# Side-chain chemistry at a nanobody interface with a DUF1971 protein

The site considered here, on a DUF1971 domain-containing protein from Erythrobacteraceae, posed a problem of mixed chemistry. Aliphatic and aromatic side chains lay close to charged residues and accessible backbone, spread over strands, loops and a short helix. A binder covering such a surface has to displace water from the nonpolar groups while leaving the polar ones solvated or suitably paired. Every structure and binding outcome described here was computed, and none was measured.

The target sequence was: MSEARLKTYRQIGPFDETSLPAGLLAEHRLKPGTWGRLEMIAGAVMLVWDDEAGGRERLSAGDIARIPPQRPHHLEPEGPFTLSIAFQRPA

The starting nanobody, of 117 residues, was: QVQLQESGGGLVQAGGSLRLSCKASGIIFSIYDMTWYRQAPGKERELVALITDGGAIKTVDSVKGRFTISRDNVQNTVYLEMNNLKPEDTAVYYCNAFDLEDFESYWGQGTQVTVSS

This is the structural model for those sequences.
Amino acid sequence: MSEARLKTYRQIGPFDETSLPAGLLAEHRLKPGTWGRLEMIAGAVMLVWDDEAGGRERLSAGDIARIPPQRPHHLEPEGPFTLSIAFQRPA
Amino acid sequence: QVQLQESGGGLVQAGGSLRLSCKASGIIFSIYDMTWYRQAPGKERELVALITDGGAIKTVDSVKGRFTISRDNVQNTVYLEMNNLKPEDTAVYYCNAFDLEDFESYWGQGTQVTVSS
Repeated sequence: MSEARLKTYRQIGPFDETSLPAGLLAEHRLKPGTWGRLEMIAGAVMLVWDDEAGGRERLSAGDIARIPPQRPHHLEPEGPFTLSIAFQRPA
Repeated sequence: QVQLQESGGGLVQAGGSLRLSCKASGIIFSIYDMTWYRQAPGKERELVALITDGGAIKTVDSVKGRFTISRDNVQNTVYLEMNNLKPEDTAVYYCNAFDLEDFESYWGQGTQVTVSS
């Protein structure tokens, strides 16, 4: 599924270090059929992939990350930040 | 609709132990992140421990090594095992269930924990 064919069905945020849902800071995954679009507004966080493939992506202001369904991950903040999250599904 | 009922609070001497339980009423307990918060009089509510729907755990530094969160998806219950309790742990403890994708949050009524010196 290409990103161009996803439609947002829910937008949450913006969040800062005091308002971010705590579950995002521990390994979690999106439900089947749901993509996440994480948009960094200010500051930086590390997006950490918790599956066998692994990987870490540093996200800073202006960066956008796409999170596929069911792939385990968590965020590690790197100081003050602001970010927003959209949940998407195929159009 | 998820409804949460905490139990297991009470009065305990410093150094003692308590086990809090939070039983959920509802049919999809396994998809919720479960969190214990606490609030002492005159203070802000603070996160104590979290267990995600997948079983990942986060515990705040002030209780690390003393408190353990766990969940039982068959019994629809989340637990907080509290050991080596200190007077500063005195608070009302609240159970929270959170579903990120539906942005739904539910709170229990709280259970009082009082630790005497």

Residues were numbered sequentially along each chain, without an antibody numbering scheme. Each variant carried one substitution in the template, meaning the best design up to that point, and was compared with it.

In the starting model, the binder's second complementarity-determining region (CDR2) lay against the target's helix and the loop following it, from Ala22 to Glu27. The binder's CDR3 reached nonpolar target residues, including Ile12, Phe15, Pro21, Leu24 and Phe87, as well as the polar Arg10, Lys31 and Thr34.

## The middle of CDR3

With binder leucine 100 changed to serine, the predicted interface was worse than that of the template. Leu100 had nestled among target Ile12, Pro21, Leu24 and Phe87, whereas the serine variant could not be placed reliably. A small hydroxyl side chain would probably leave much of this hydrophobic cluster uncovered.

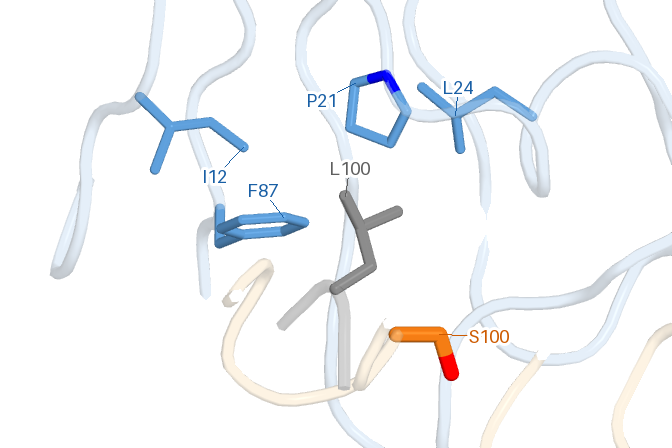
Binder leucine 100 to serine, with the old side chain in gray, the new one in orange, and target Ile12, Pro21, Leu24 and Phe87 in blue. Here and below, any dashes link polar atoms that lie close in one sampled model; the text counts only contacts that most of the models share.

After substitution of glutamate 101 to aspartate, the binder was predicted to hold the target more loosely than the template did. Glu101 had formed hydrogen bonds to target Thr34 and the backbone of Lys31, bonded to Arg10 through its own backbone, and rested against Leu30, Lys31, Thr34 and Phe87. No dependable pose emerged for aspartate. Since it kept the charge but was one methylene shorter, insufficient reach was a plausible cause.

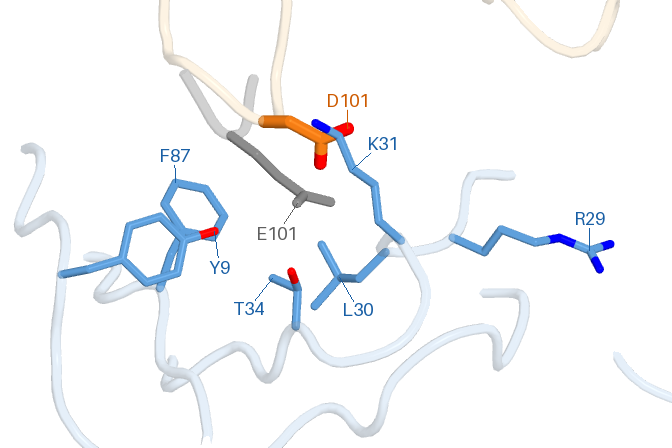
Binder glutamate 101 to aspartate, with target Tyr9, Arg29, Leu30, Lys31, Thr34 and Phe87.

The binder carrying aspartate 102 to threonine was expected to bind less avidly than the template. Asp102 had only grazed target Arg10, and the variant's position was uncertain, so direct contacts did not explain the result. Removing a negative charge near target Arg10 and Lys31 may have contributed.

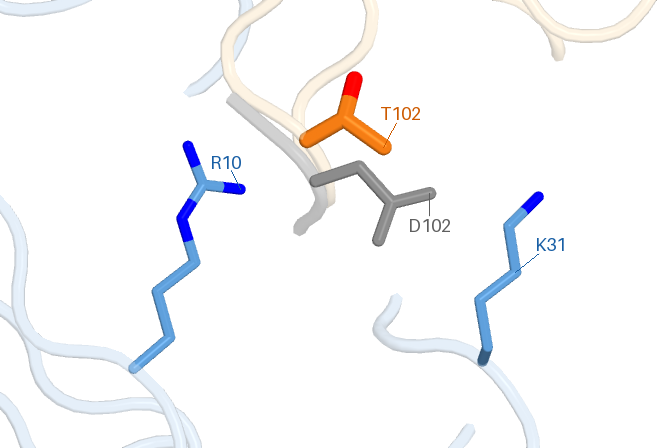
Binder aspartate 102 to threonine, with target Arg10 and Lys31.

Predicted binding by the leucine 100 to glutamine variant trailed that of the template. Leucine's contacts with target Ile12, Pro21, Leu24 and Phe87 gave way to a model with no well-defined placement. Glutamine is much closer to leucine in size than serine is, so the two results together suggested that the cluster called for nonpolar character as well as bulk.

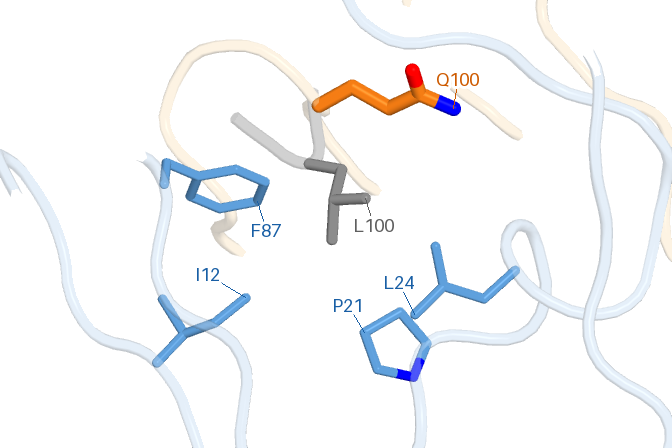
Binder leucine 100 to glutamine, with target Ile12, Pro21, Leu24 and Phe87.

## CDR2 and the flanks of CDR3

Threonine 52 to lysine, in CDR2, was computed to give a far worse binder. Thr52 had made a hydrogen bond to the backbone of target Glu27, and the lysine variant had no trustworthy pose. A long, charged side chain was probably difficult to accommodate where a short one had approached the target's main chain.

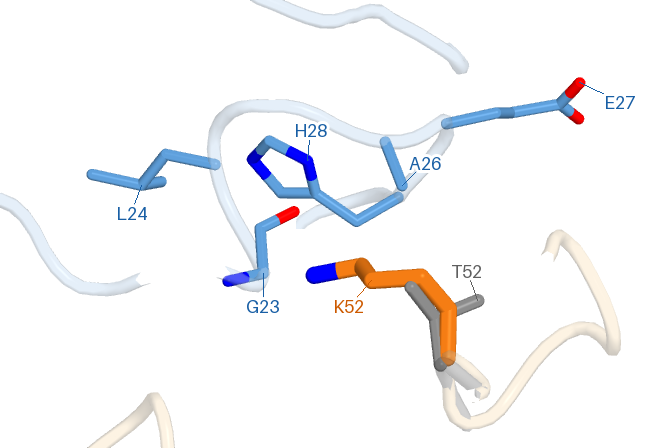
Binder threonine 52 to lysine, superimposed on the template's pose, with target Gly23, Leu24, Ala26, Glu27 and His28.

The modelled interface for binder phenylalanine 103 to arginine was much poorer than the template's. The aromatic ring had lain against target Ile12 and Phe15, but the arginine's contacts could not be assigned with confidence. The likely cost was the exchange of hydrophobic packing for a guanidinium group, which is expensive to remove from water.

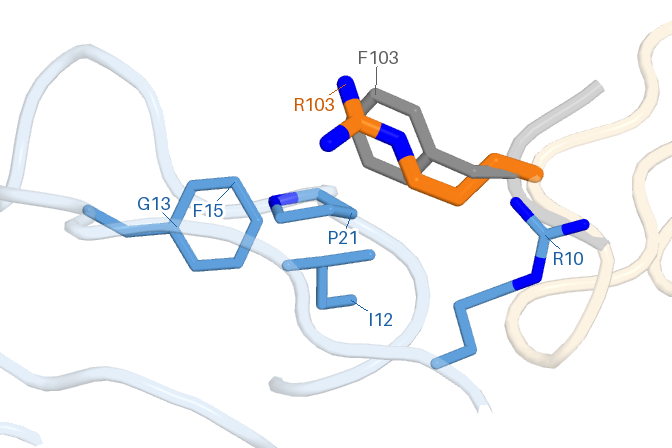
Binder phenylalanine 103 to arginine, with target Arg10, Ile12, Gly13, Phe15 and Pro21.

Following aspartate 99 to proline, the binder's predicted hold on the target was far looser than the template's. Asp99 had formed a salt bridge with target Lys31, while the variant's binding mode remained unresolved. Proline both removes the charge and restricts the backbone, so it may also have distorted CDR3 next to Leu100 and Glu101. The two effects could not be separated.

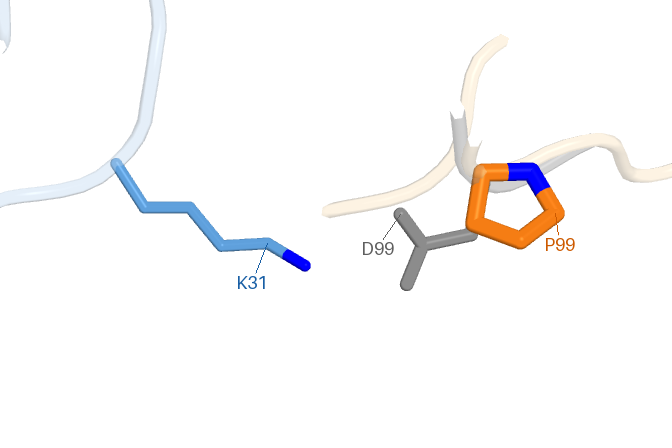
Binder aspartate 99 to proline, superimposed on the template's pose, with target Lys31.

With phenylalanine 98 changed to arginine, the binder was expected to bind much less avidly than the template. Phe98 had rested on target Pro21, and no reliable arrangement was found for its replacement. Aromatic faces associate favorably with proline rings, an interaction that a flexible cation would presumably reproduce poorly.

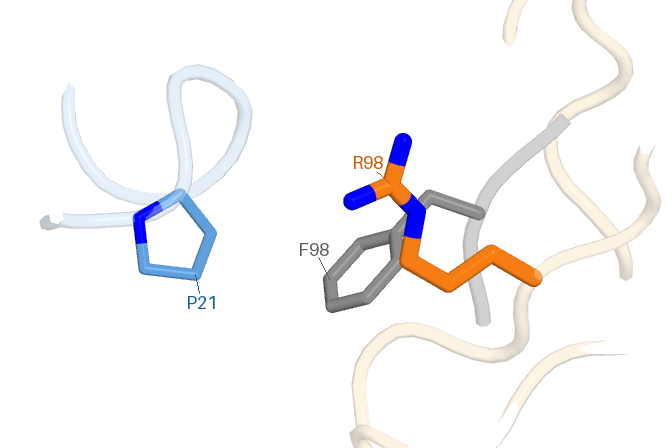
Binder phenylalanine 98 to arginine, with target Pro21.

Computed binding by the lysine 58 to tyrosine variant surpassed that of the template. Both side chains at this CDR2 position contacted target Leu25, and the variant gained a contact between binder Leu47 and target Ala22. The ring may have offered the helix a broader, uncharged surface than lysine had. This variant became the template.

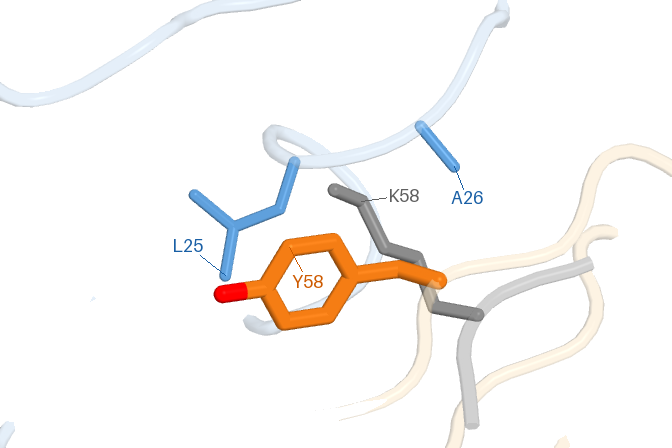
Binder lysine 58 to tyrosine, with target Leu25 and Ala26.

Phenylalanine 98 to glutamine, made alongside the retained Tyr58, was predicted to yield a much poorer binder. The ring that had covered target Pro21 was gone, and the complex could not be modelled with confidence. Because glutamine is neutral, the result suggested that arginine's charge had not been the only difficulty at this position.

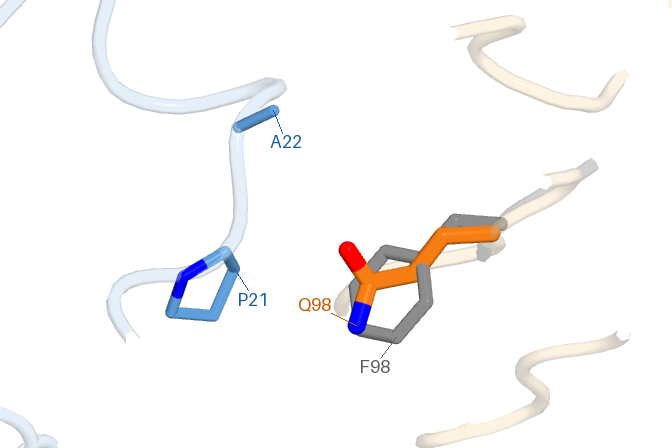
Binder phenylalanine 98 to glutamine, with target Pro21 and Ala22.

For binder aspartate 102 to glutamate, the predicted interface was better than that of the template. In the Tyr58 template, Asp102 had formed a salt bridge with target Lys31. Glu102 paired with target Arg10 instead, and the bridge from binder Asp99 to Lys31 was also lost. The extra methylene may have let the carboxylate meet the arginine with good geometry, although the contacts alone did not explain the net gain. Glu102 was carried forward with Tyr58.

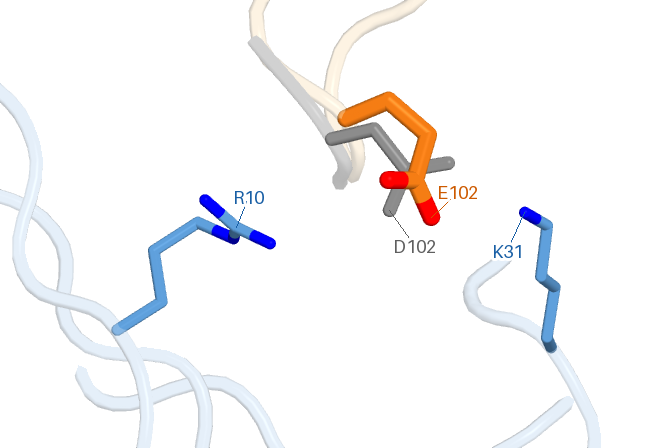
Binder aspartate 102 to glutamate, with target Arg10 and Lys31.

When phenylalanine 98 to glutamine was made in this new template, the binder was predicted to grip the target more loosely. Glutamine only brushed target Pro21 and Ala22, where phenylalanine had sat against Pro21. This supported the inference that an amide could not supply the ring's packing surface.

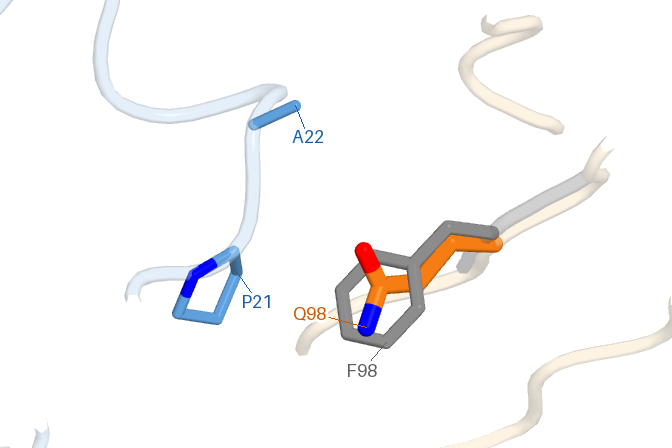
Binder phenylalanine 98 to glutamine in the Glu102 template, with target Pro21 and Ala22.

## CDR2 beside target Ala26 and Glu27

The binder bearing threonine 52 to isoleucine was expected to bind far less avidly than the template. Here Thr52 had made only glancing contact with target Gly23, Ala26 and Glu27, and the variant could not be positioned reliably. Such light contacts did not account for so large an effect. Isoleucine and lysine are both larger than threonine and lack its hydroxyl, so either feature might have mattered.

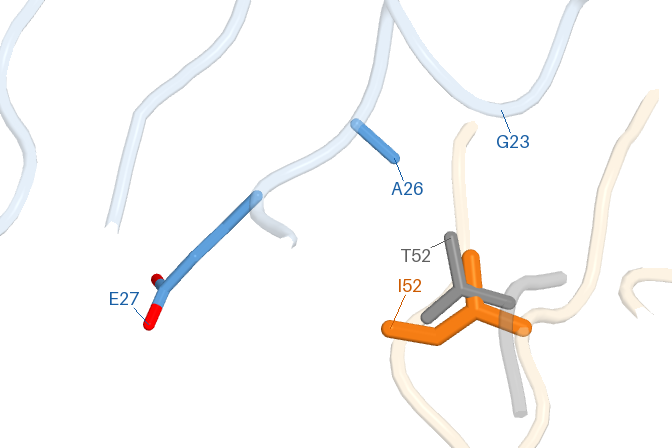
Binder threonine 52 to isoleucine, with target Gly23, Ala26 and Glu27.

Modelled binding by the alanine 56 to tyrosine variant fell behind that of the template. Binder Ala56 had fitted against target Ala26 and Glu27. Tyrosine kept contact with Glu27 and added a hydrogen bond to it, but no longer lay against Ala26. The new bond apparently did not repay the cost of fitting a large ring beside this loop.

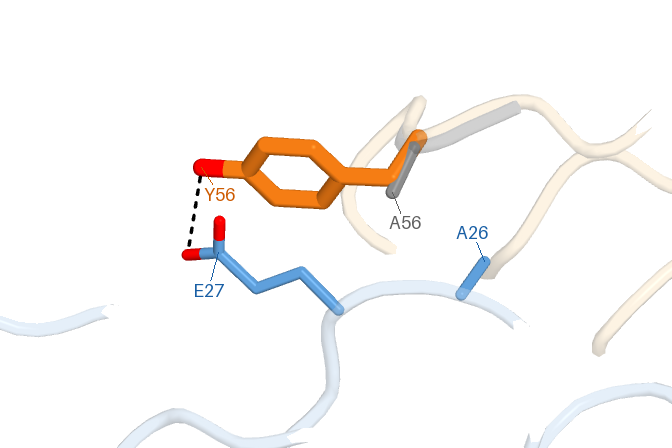
Binder alanine 56 to tyrosine, with target Ala26 and Glu27.

Alanine 56 to glycine was computed to give a better binder. Glycine scarcely reached target Ala26 and Glu27, against which alanine had packed, and binder Leu47 lost its contact with target Ala22. However, binder Thr52 regained its hydrogen bond to the target's Glu27 backbone and settled against Ala26 and His28. Removing the methyl group, or freeing the backbone, may have allowed CDR2 to seat differently. Gly56 joined Tyr58 and Glu102 in the template.

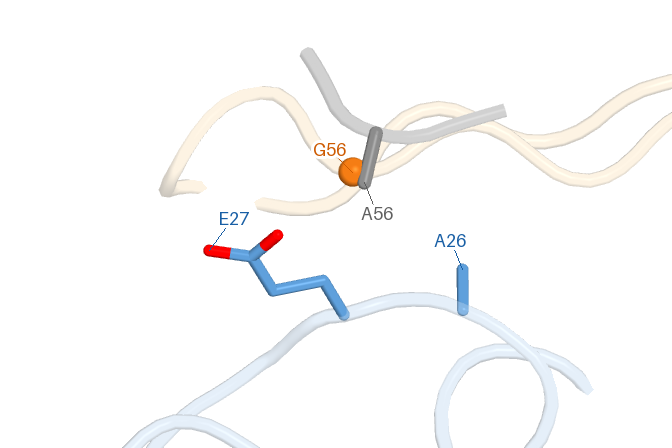
Binder alanine 56 to glycine, with target Ala26 and Glu27.

## The CDR3 phenylalanines and CDR2 position 56

With phenylalanine 98 to glutamine in the Gly56 template, the predicted interface was far worse. The contact with target Pro21 disappeared, and glutamine found no consistent partner. Binder Phe103 gained a contact with target Arg10, but binder Leu100 parted from target Phe87, and binder Glu101 lost both its packing and its hydrogen bond with target Thr34. Phe98 may therefore have helped to position the rest of CDR3.

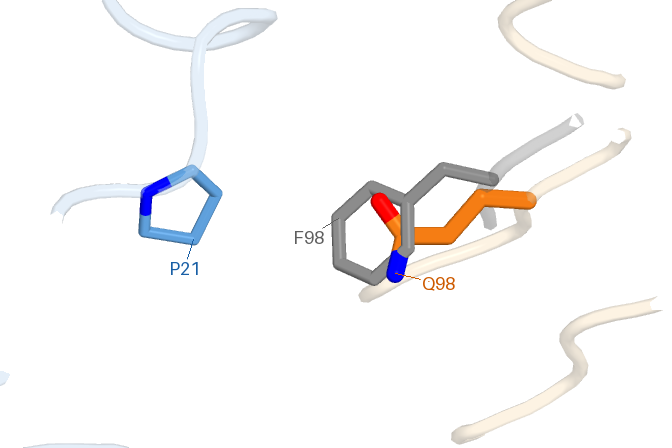
Binder phenylalanine 98 to glutamine in the Gly56 template, with target Pro21.

After phenylalanine 103 to leucine, the binder was predicted to hold the target about as tightly as the template did. Leucine kept the contact with target Ile12 and exchanged Phe15 for Arg10. Elsewhere, binder Tyr58 gained contact with target Ala22, while binder Phe98 lost its packing against target Pro21. Set beside the arginine result, this suggested that position 103 needed hydrophobicity more than aromaticity. The template retained phenylalanine.

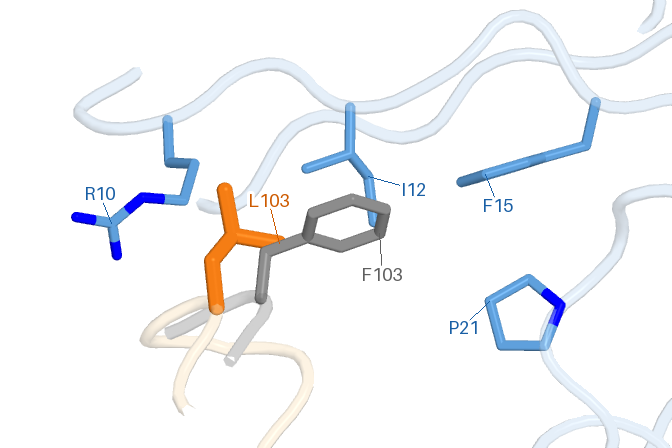
Binder phenylalanine 103 to leucine, with target Arg10, Ile12, Phe15 and Pro21.

The binder with glycine 56 to asparagine was expected to bind about as avidly as the template. Where glycine had made little contact, asparagine lay against target Glu27 and hydrogen-bonded to its backbone, and binder Leu47 again met target Ala22. Binder Thr52, however, lost its own bond to that backbone and its contacts with target Ala26 and His28. The gains and losses appeared to cancel, and glycine was kept.

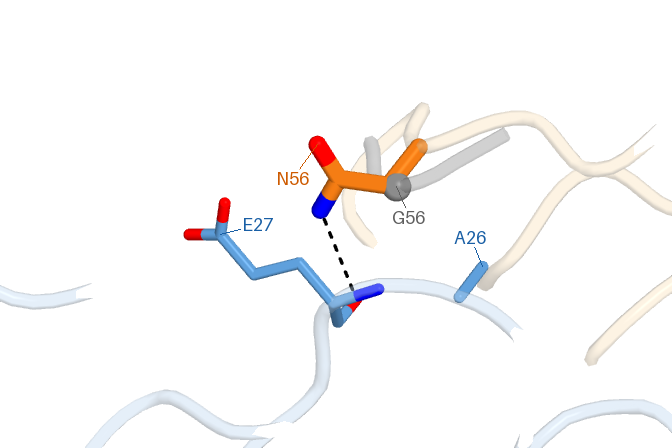
Binder glycine 56 to asparagine, with target Ala26 and Glu27.

## The interface as a whole

The best design combined lysine 58 to tyrosine, aspartate 102 to glutamate and alanine 56 to glycine. Its predicted binding was far better than that of the starting nanobody, and its interface was modelled with moderate confidence. The salt bridge between binder Asp99 and target Lys31 was present again in this model.

Its sequence was: QVQLQESGGGLVQAGGSLRLSCKASGIIFSIYDMTWYRQAPGKERELVALITDGGGIYTVDSVKGRFTISRDNVQNTVYLEMNNLKPEDTAVYYCNAFDLEEFESYWGQGTQVTVSS

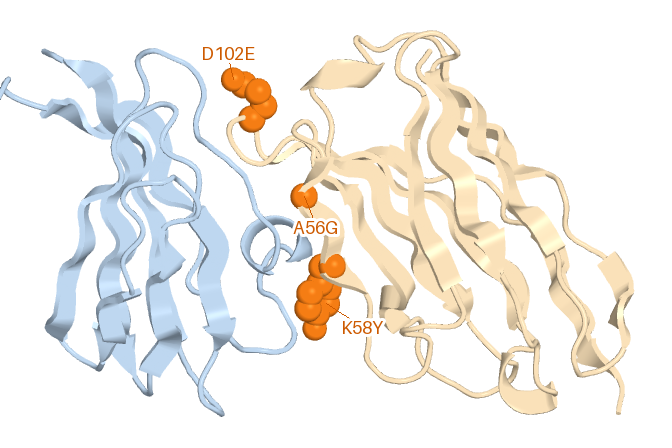
The whole final complex, with the target in pale blue, the binder in pale orange, and the side chains that differ from the start as orange spheres.

The predictions favored a CDR3 that interleaved hydrophobic and acidic side chains. Its nonpolar contacts came from Phe98 on target Pro21, Leu100 among target Ile12, Pro21, Leu24 and Phe87, and either phenylalanine or leucine at position 103 against target Ile12. Glutamate was preferred to aspartate both at position 101, where it reached target Thr34 and the Lys31 backbone, and at position 102, where it paired with target Arg10. Binder Asp99 supplied a counter-charge for target Lys31, although only proline was compared with it.

In CDR2, the predictions favored threonine at position 52, glycine or asparagine at position 56, and tyrosine at position 58 against target Leu25. Binder Leu50 covered target Ala22 and Gly23 but was never varied. The changes to avoid, as far as they were sampled, were polar or charged replacements at binder positions 98, 100 and 103, proline at 99, a shorter acid at 101, loss of the acid at 102, larger side chains at 52, and a bulky ring at 56.